The target is a bacterial DUF4365 domain-containing protein.

Target sequence: MKPIFTIHAGEYLVASHLEEKFKGLQIWLPSSDTGIDLLVTNPKASSQNSVRAVSLQVKFSKDFLGNKGVSSKIKAGGWWTFKYDKIEKSPADLWVLVLYRFSHRDYDFVIIEPHELLERYKNLGKTSGTIQSYVWVTETGKCWETRDLRNAEKDQIANGAFKDSIRDLSQFLNNWQPLQKRVEL

Starting minibinder sequence: QTLYDALSAFMASDEFTSDSYDLADLMVNLITAVEDPGDDDVDVTESSFDKALAELRRSYKKGLPSKEFFDSLKEQINVNREEFEAQQAYFASQ

Structure prediction before any mutation:
Amino acid sequence: MKPIFTIHAGEYLVASHLEEKFKGLQIWLPSSDTGIDLLVTNPKASSQNSVRAVSLQVKFSKDFLGNKGVSSKIKAGGWWTFKYDKIEKSPADLWVLVLYRFSHRDYDFVIIEPHELLERYKNLGKTSGTIQSYVWVTETGKCWETRDLRNAEKDQIANGAFKDSIRDLSQFLNNWQPLQKRVEL
Amino acid sequence: QTLYDALSAFMASDEFTSDSYDLADLMVNLITAVEDPGDDDVDVTESSFDKALAELRRSYKKGLPSKEFFDSLKEQINVNREEFEAQQAYFASQ
């Protein structure tokens, strides 16, 4: 494998995190762009005759909220541009949205199947073309898609009163269980 | 970094409404084009830059950087894209 010189920062952060968190996993980089950024294998997987693997698409965002003008209850906000067709036709088992906060050198991950992500956008009326998505992480471990929200709704997120099952991504926040299941950890 | 600060200030301002997201999208796309030239989901060409800038000037009346700043930003996007493409060509030749 080539050194990290040839790897995107988001891919590096995911690979580094998985190697530290889950000792024994192997991380592989594809030699070409196939819509898969990382392949994760578990060489100690159960007695099946083949290596268990999970393929990842990684999408990186830095924090765009900064330290100004936002409630202390909101940890960070990431913004991503996606193509509907790329989510719909994704060959990856999981998408990993990386939200990096340079000021604190920390990060959060949203781990979600591309079909589930697409269904969330379809239910928000995003059914073709370019998808712009804004995702907030709160200090209490909640995660929300927030594009098109009014300030009153953003205030409700900050104070814990917001309800919207379509925008609620909290179950995917830093939740590696789908990866662990697929590689038989 | 000046555009990032302008975006943050705009989002925090009383002028930011539910109608402002298309403008915020354009500002984020410009920042992303500078910082991540390999992101092929963000389509910023010279014509789309000029269109985005014209839209920003029509829609956001406070705090936009100077014309000279945007000219410099446009040049930086082109340089970063050229550097990325040269890097990709080098690896393909190996």

All structures and binding outcomes described here were computed, and none was measured.

## Variant 1: positions 4, 12 and 32

The first variant had phenylalanine in place of Tyr4, serine in place of Ala12 and glutamine in place of Thr32. Predicted binding was improved, and it became the parent sequence.

In the binder's first helix, Phe4 still packed against target Lys62 and Phe64 but lacked tyrosine's hydrogen bond to the Asp63 backbone. Ser12 gave up alanine's contact with target Gly69. In the second helix, Gln32 formed hydrogen bonds to target Thr81 and the Trp79 backbone, where the shorter threonine had made no steady contact. That extra reach may have helped, but the mutations were not separated.

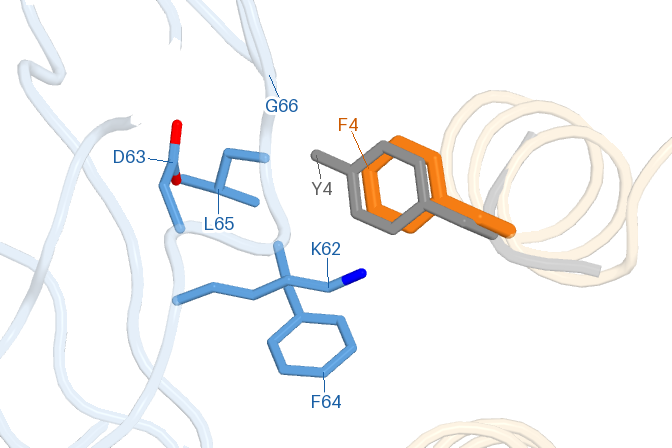
Phenylalanine (orange) in place of binder Tyr4 (gray), with target residues Lys62 to Gly66 in blue. These views use one predicted model apiece and draw its polar contacts as dashes; only those that persist from model to model count as bonds in the text.

## Variant 2: positions 7, 35 and 91

Histidine in place of Leu7, alanine in place of Glu35 and tryptophan in place of Phe91 were introduced together. The predicted effect was strongly negative, and no reliable complex could be modelled.

In the parent, Glu35 formed a salt bridge with target Lys62, while Leu7 grazed target Phe64 and Phe91 lay lightly against target Pro3 and Thr6. Losing the charge pair was a plausible cause, though either other mutation could have contributed.

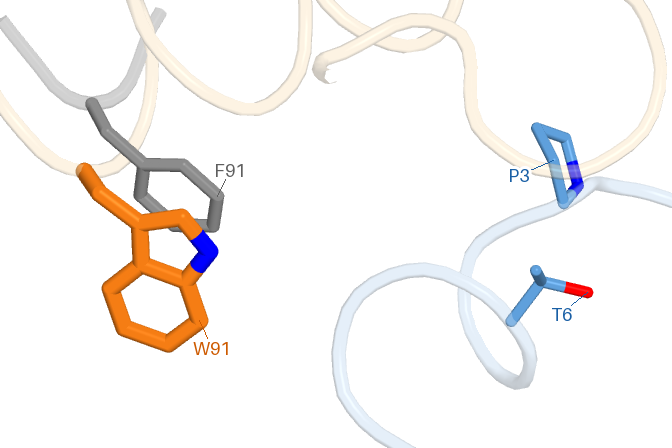
Tryptophan in place of binder Phe91, with target Pro3 and Thr6.

## Variant 3: position 21

With valine in place of Tyr21, the design was expected to be a much weaker binder. It had no dependable bound position.

From the second helix, tyrosine had packed against target Tyr134, Arg147 and Asp148 and hydrogen-bonded to Lys154 and the Leu149 backbone. Valine, short and nonpolar, could probably neither span that surface nor supply those bonds.

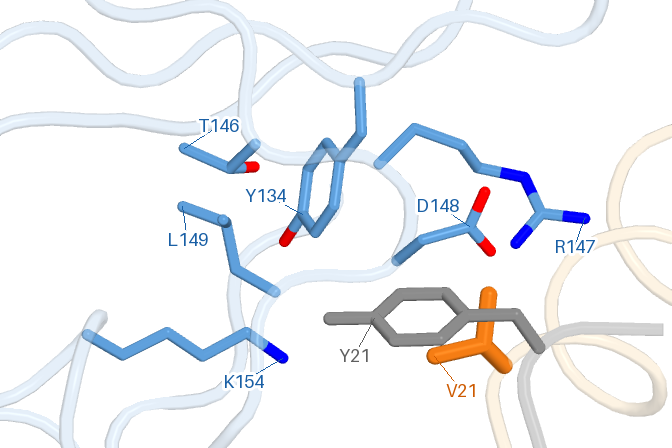
Valine in place of binder Tyr21, with target Tyr134, Thr146 to Leu149 and Lys154.

## Variant 4: position 39

Asparagine in place of Asp39 improved predicted binding, and this mutation was carried forward.

Neither residue made steady contact with the target from this acidic binder loop. Nearby, binder Asp41 stopped packing against target Lys86 but kept its salt bridge. The contacts did not explain the gain, although removing a charge may have eased repulsion within the loop.

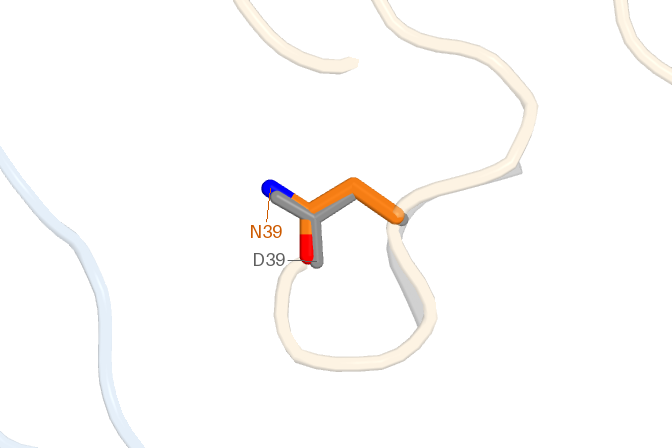
Asparagine in place of binder Asp39, with no target residue near enough to show.

## Variant 5: position 21

Phenylalanine in place of Tyr21 reduced predicted binding, so tyrosine stayed.

The ring still lay against target Tyr134, Arg147 and Asp148, but the hydrogen bonds to Leu149 and Lys154 disappeared, as did a distant salt bridge between binder Asp43 and target Lys83. Since valine had fared far worse, the ring probably supplied much of this position's value and the hydroxyl added to it.

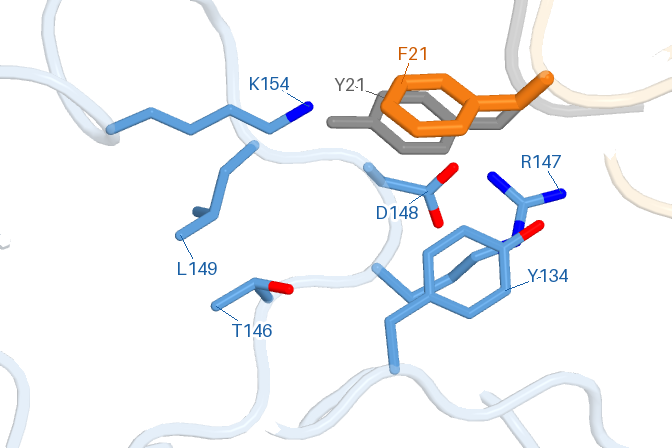
Phenylalanine in place of binder Tyr21, with target Tyr134, Thr146 to Leu149 and Lys154.

## Variant 6: position 41

Serine in place of Asp41 had a large negative predicted effect. The binder could no longer be placed with confidence.

This loop aspartate had formed salt bridges with target Lys59 and Lys86 and rested against Lys83. A neutral serine presumably left that cluster of positive charges without an important partner.

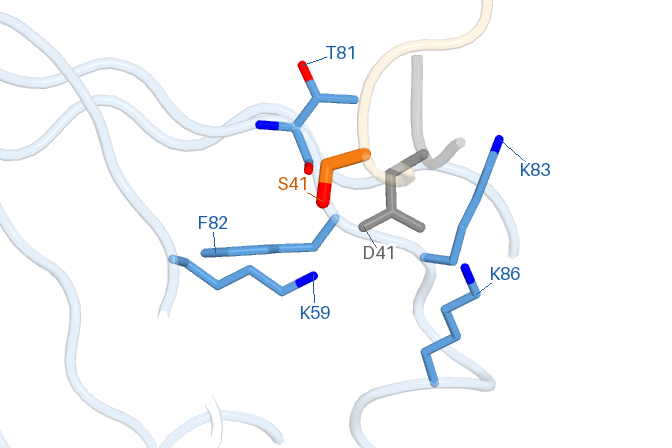
Serine in place of binder Asp41, overlaid on the parent complex, with target Lys59, Thr81, Phe82, Lys83 and Lys86.

## Variant 7: position 35

Predicted binding was greatly reduced by arginine in place of Glu35, and the model gave no trustworthy complex.

Glutamate, in the second helix, had packed against target Lys62 and paired with its charge. Arginine probably turned attraction into repulsion. Together with variant 2, this suggested a need for an acidic side chain here.

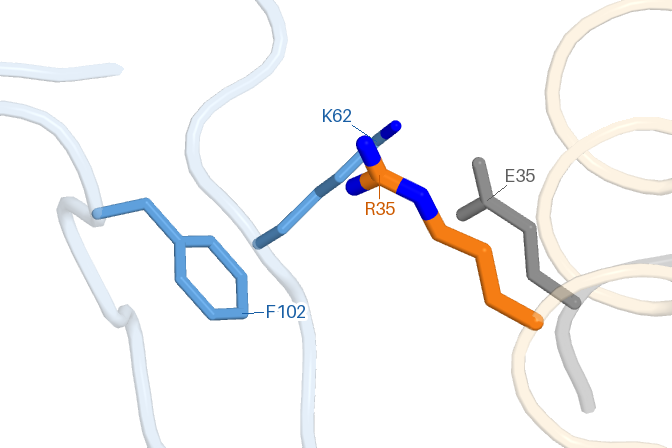
Arginine in place of binder Glu35, overlaid on the parent complex, with target Lys62 and Phe102.

## Variant 8: position 41

The variant with lysine in place of Asp41 was expected to be a far weaker binder. Its placement on the target was uncertain.

Lysine would have brought positive charge toward target Lys59, Lys83 and Lys86. Because neutral serine had also been very costly, the loss of aspartate's salt bridges may have been sufficient even without repulsion.

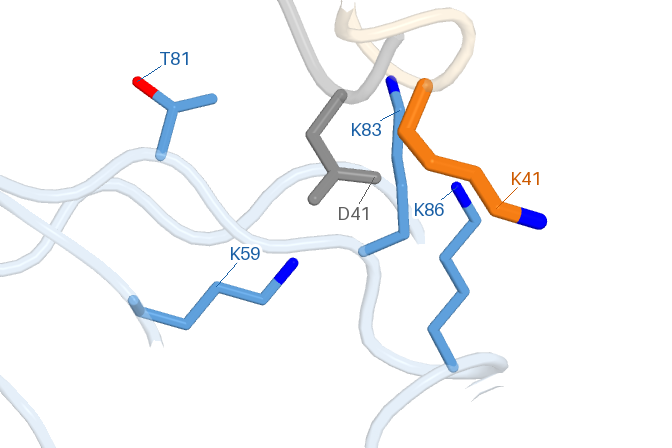
Lysine in place of binder Asp41, overlaid on the parent complex, with target Lys59, Thr81, Lys83 and Lys86.

## Variant 9: position 12

For histidine in place of Ser12, the predicted effect was negative, and the parent sequence was retained.

Serine had only brushed target Lys68 and Gly69. Histidine hydrogen-bonded to their backbones and packed against Gly69 and Val70, yet these added contacts brought no benefit. A bulky, polar ring may have fitted poorly so close to the target loop.

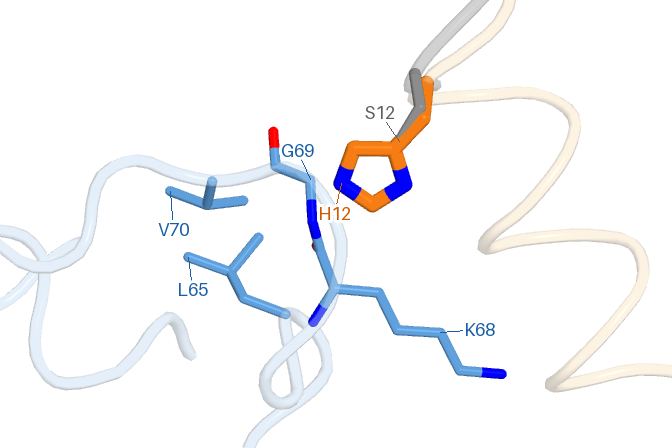
Histidine in place of binder Ser12, with target Leu65, Lys68, Gly69 and Val70.

## Variant 10: position 12

Alanine in place of Ser12 restored the starting residue. Predicted binding was greatly improved, and this variant became the parent sequence.

Alanine packed against target Gly69, and neighboring binder Met11 gained contact with target Phe64. Binder Ile31 left Phe64, and the hydrogen bonds from binder Tyr21 and Gln32 to the target backbone were lost. A small, nonpolar, helix-favoring residue may have seated the first helix better than serine or histidine. The result also suggested that variant 1 had gained despite its serine.

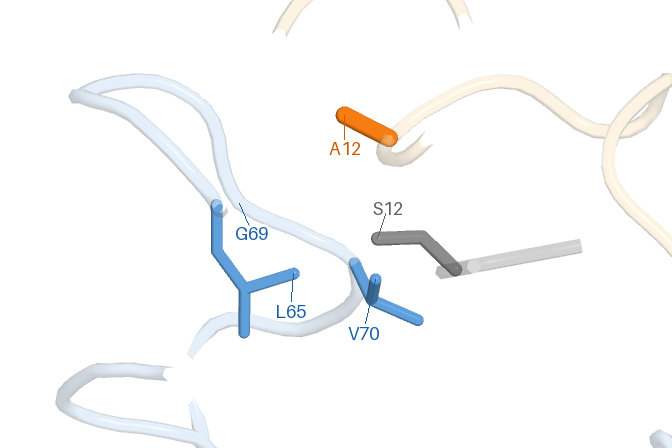
Alanine in place of binder Ser12, with the parent overlaid on the variant complex and target Leu65, Gly69 and Val70 shown.

## Variant 11: positions 5, 40 and 85

This variant combined glutamate in place of Asp5, glutamate in place of Asp40 and lysine in place of Glu85. The predicted effect was strongly negative.

Glu40 preserved the loop's salt bridge to target Lys86, and positions 5 and 85 had no steady target contact before or after. Elsewhere, binder Met11 lost target Phe64, while binder Ile31 regained it and Tyr21 recovered its bond to target Leu149. This partly reversed the shift in variant 10, but did not identify the mutation responsible.

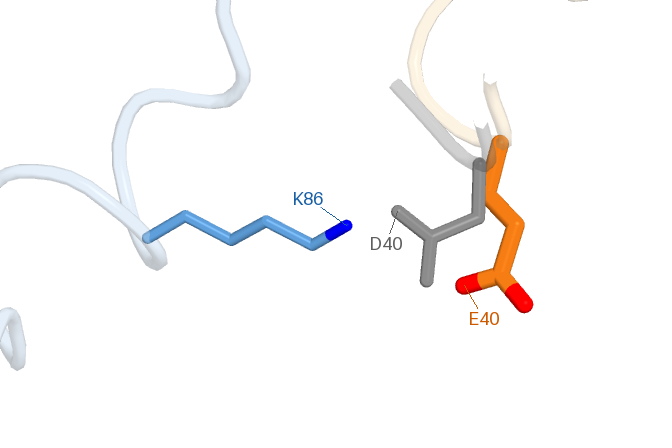
Glutamate in place of binder Asp40, with target Lys86.

## Variant 12: position 85

On its own, lysine in place of Glu85 sharply reduced predicted binding.

Neither side chain, in the fourth helix, steadily touched the target. Binder Met11 again yielded target Phe64 to Ile31, and the bonds from binder Tyr21 and Gln32 to the target backbone returned. This mutation could therefore have accounted for variant 11. Its action was presumably indirect, perhaps through making the binder less negative opposite a positively charged surface.

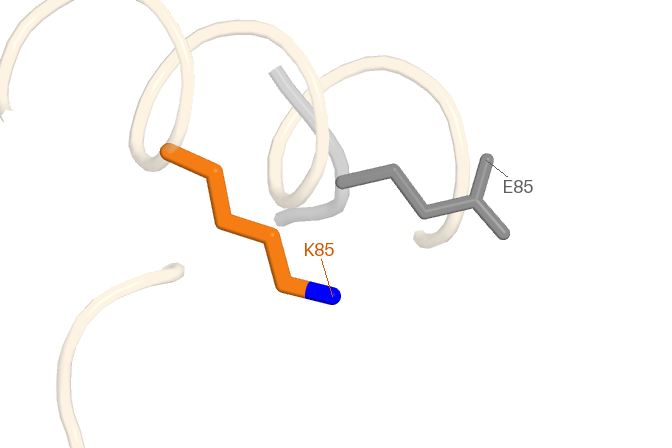
Lysine in place of binder Glu85, with the parent overlaid on the variant complex and no target residue near enough to show.

## Variant 13: positions 40, 68 and 78

Glutamate in place of Asp40, lysine in place of Glu68 and lysine in place of Asn78 gave a design expected to be a much weaker binder.

Position 40 kept its salt bridge to target Lys86, and the fourth-helix positions stayed clear of the target. The contact shifts of variant 12 recurred, and binder Asp43 lost its salt bridge to target Lys83. Added positive charge was a possible cause, though no mutation was isolated.

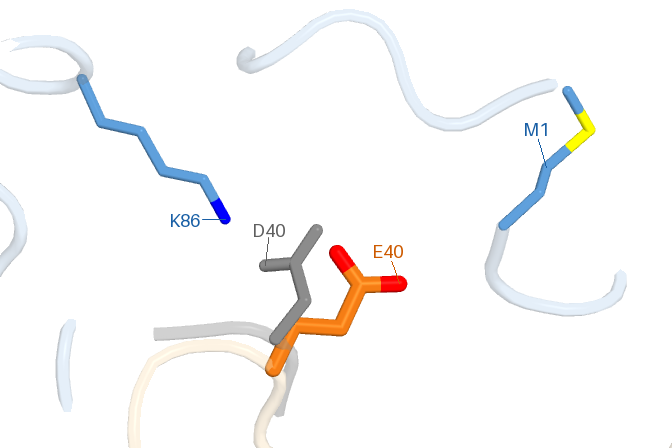
Glutamate in place of binder Asp40, with target Met1 and Lys86.

## Variant 14: position 26

Lysine in place of Leu26 had a strongly negative predicted effect. No convincing bound arrangement emerged.

Leu26, in the second helix, had made no steady target contact, so the interface offered no direct explanation. A charged residue may have disturbed hydrophobic packing within the binder.

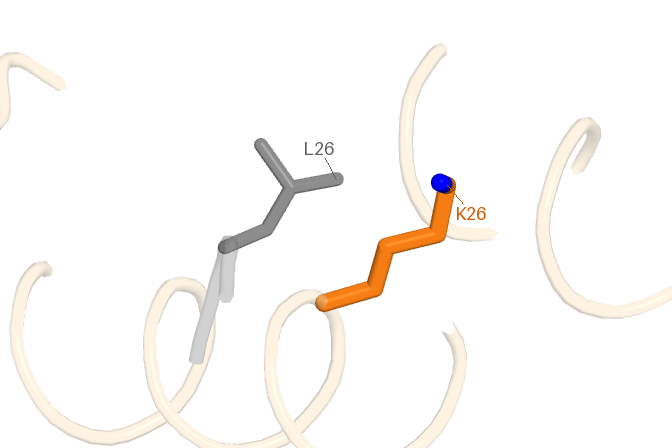
Lysine in place of binder Leu26, overlaid on the parent complex, with no target residue near enough to show.

## Variant 15: position 7

Predicted binding was much reduced with alanine in place of Leu7.

Leucine had packed against target Phe64 from the first helix, whereas alanine made no steady contact. The aromatic ring apparently needed a larger nonpolar partner, an inference also consistent with the histidine in variant 2.

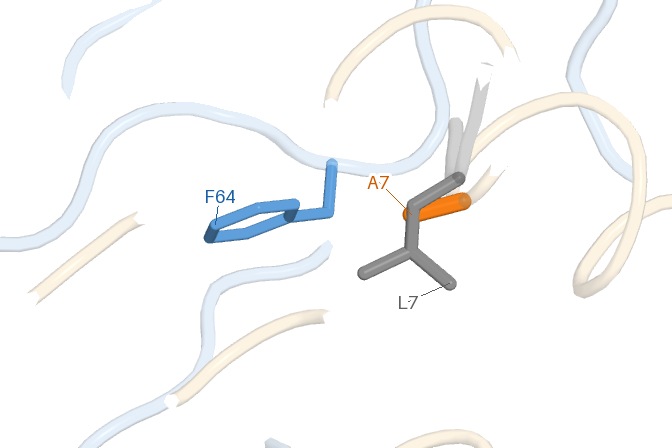
Alanine in place of binder Leu7, with target Phe64.

## Variant 16: position 30

With alanine in place of Leu30, the predicted effect was large and negative.

Neither residue steadily contacted the target, yet the interface shifted. Binder Met11, Ser18 and Asp43 lost target Phe64, Arg150 and Lys83, respectively, while binder Phe16, Tyr21 and Ile31 gained contacts with target Asn151, Leu149 and Phe64. Shortening this second-helix leucine may have loosened the fold that positioned the binding residues.

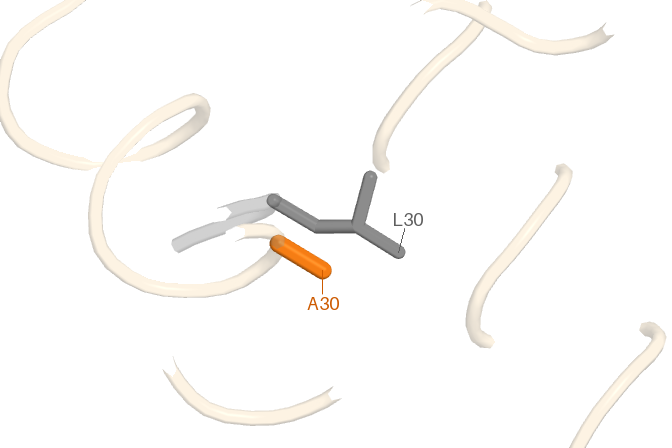
Alanine in place of binder Leu30, with no target residue near enough to show.

## Variant 17: positions 40, 72 and 78

Glutamate in place of Asp40 was combined with alanine in place of Ser72 and lysine in place of Asn78. Predicted binding was greatly reduced.

Glu40 still paired with target Lys86 but also approached the like-charged target Asp33. Positions 72 and 78 remained without steady target contacts. Binder Ile31 again replaced Met11 at target Phe64, and binder Asp43 lost target Lys83. Repulsion may have contributed, but Glu40 was never tested alone.

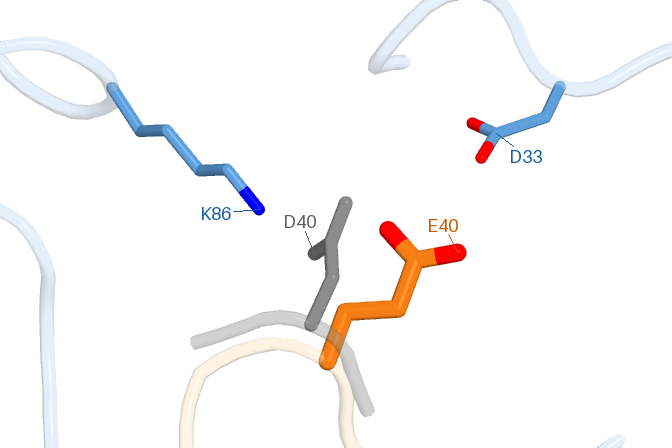
Glutamate in place of binder Asp40, with target Asp33 and Lys86.

## What the predictions favored

Variant 10 was the best design overall. It carried Phe4, Gln32 and Asn39, had a confidently modelled interface, and was expected to be a much stronger binder than the starting sequence.

Final sequence: QTLFDALSAFMASDEFTSDSYDLADLMVNLIQAVEDPGNDDVDVTESSFDKALAELRRSYKKGLPSKEFFDSLKEQINVNREEFEAQQAYFASQ

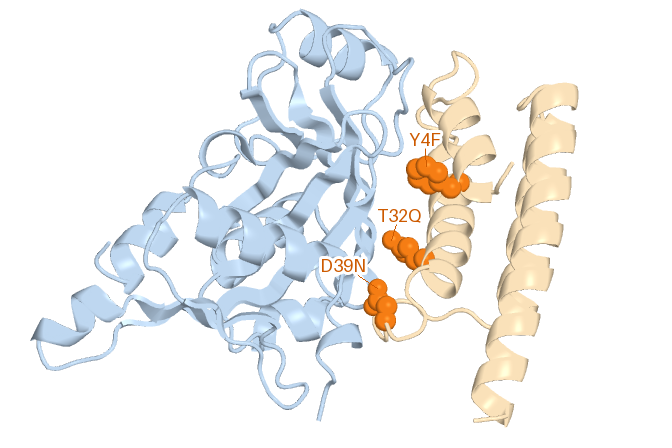
The final complex, with the target in pale blue, the binder in pale orange and side chains that differ from the start as orange spheres.

The predictions favored nonpolar packing around target Phe64 and Trp79, supplied by binder Phe4, Leu7, Met11 and Val28, with a small alanine at position 12 against target Gly69. They favored tyrosine at position 21, its ring against target Tyr134, Arg147 and Asp148 and its hydroxyl toward Lys154. Binder Asn29 and Gln32 provided hydrogen bonds to target Thr81.

Acidic side chains met the target's positive charges: binder Glu35 paired with Lys62, and Asp41 with Lys59 and Lys86. Binder Asp22 and Asp25 paired with target Arg147, Asp40 with Lys86 and Asp43 with Lys83, though these were not tested individually.

The predictions argued against removing the negative charge at binder position 35 or 41, shrinking Leu7 or Tyr21, or placing serine or histidine at position 12. Away from the interface, they favored neutral asparagine at position 39, keeping Leu26 and Leu30, and avoiding new lysines, since every variant that added one was expected to bind much more weakly.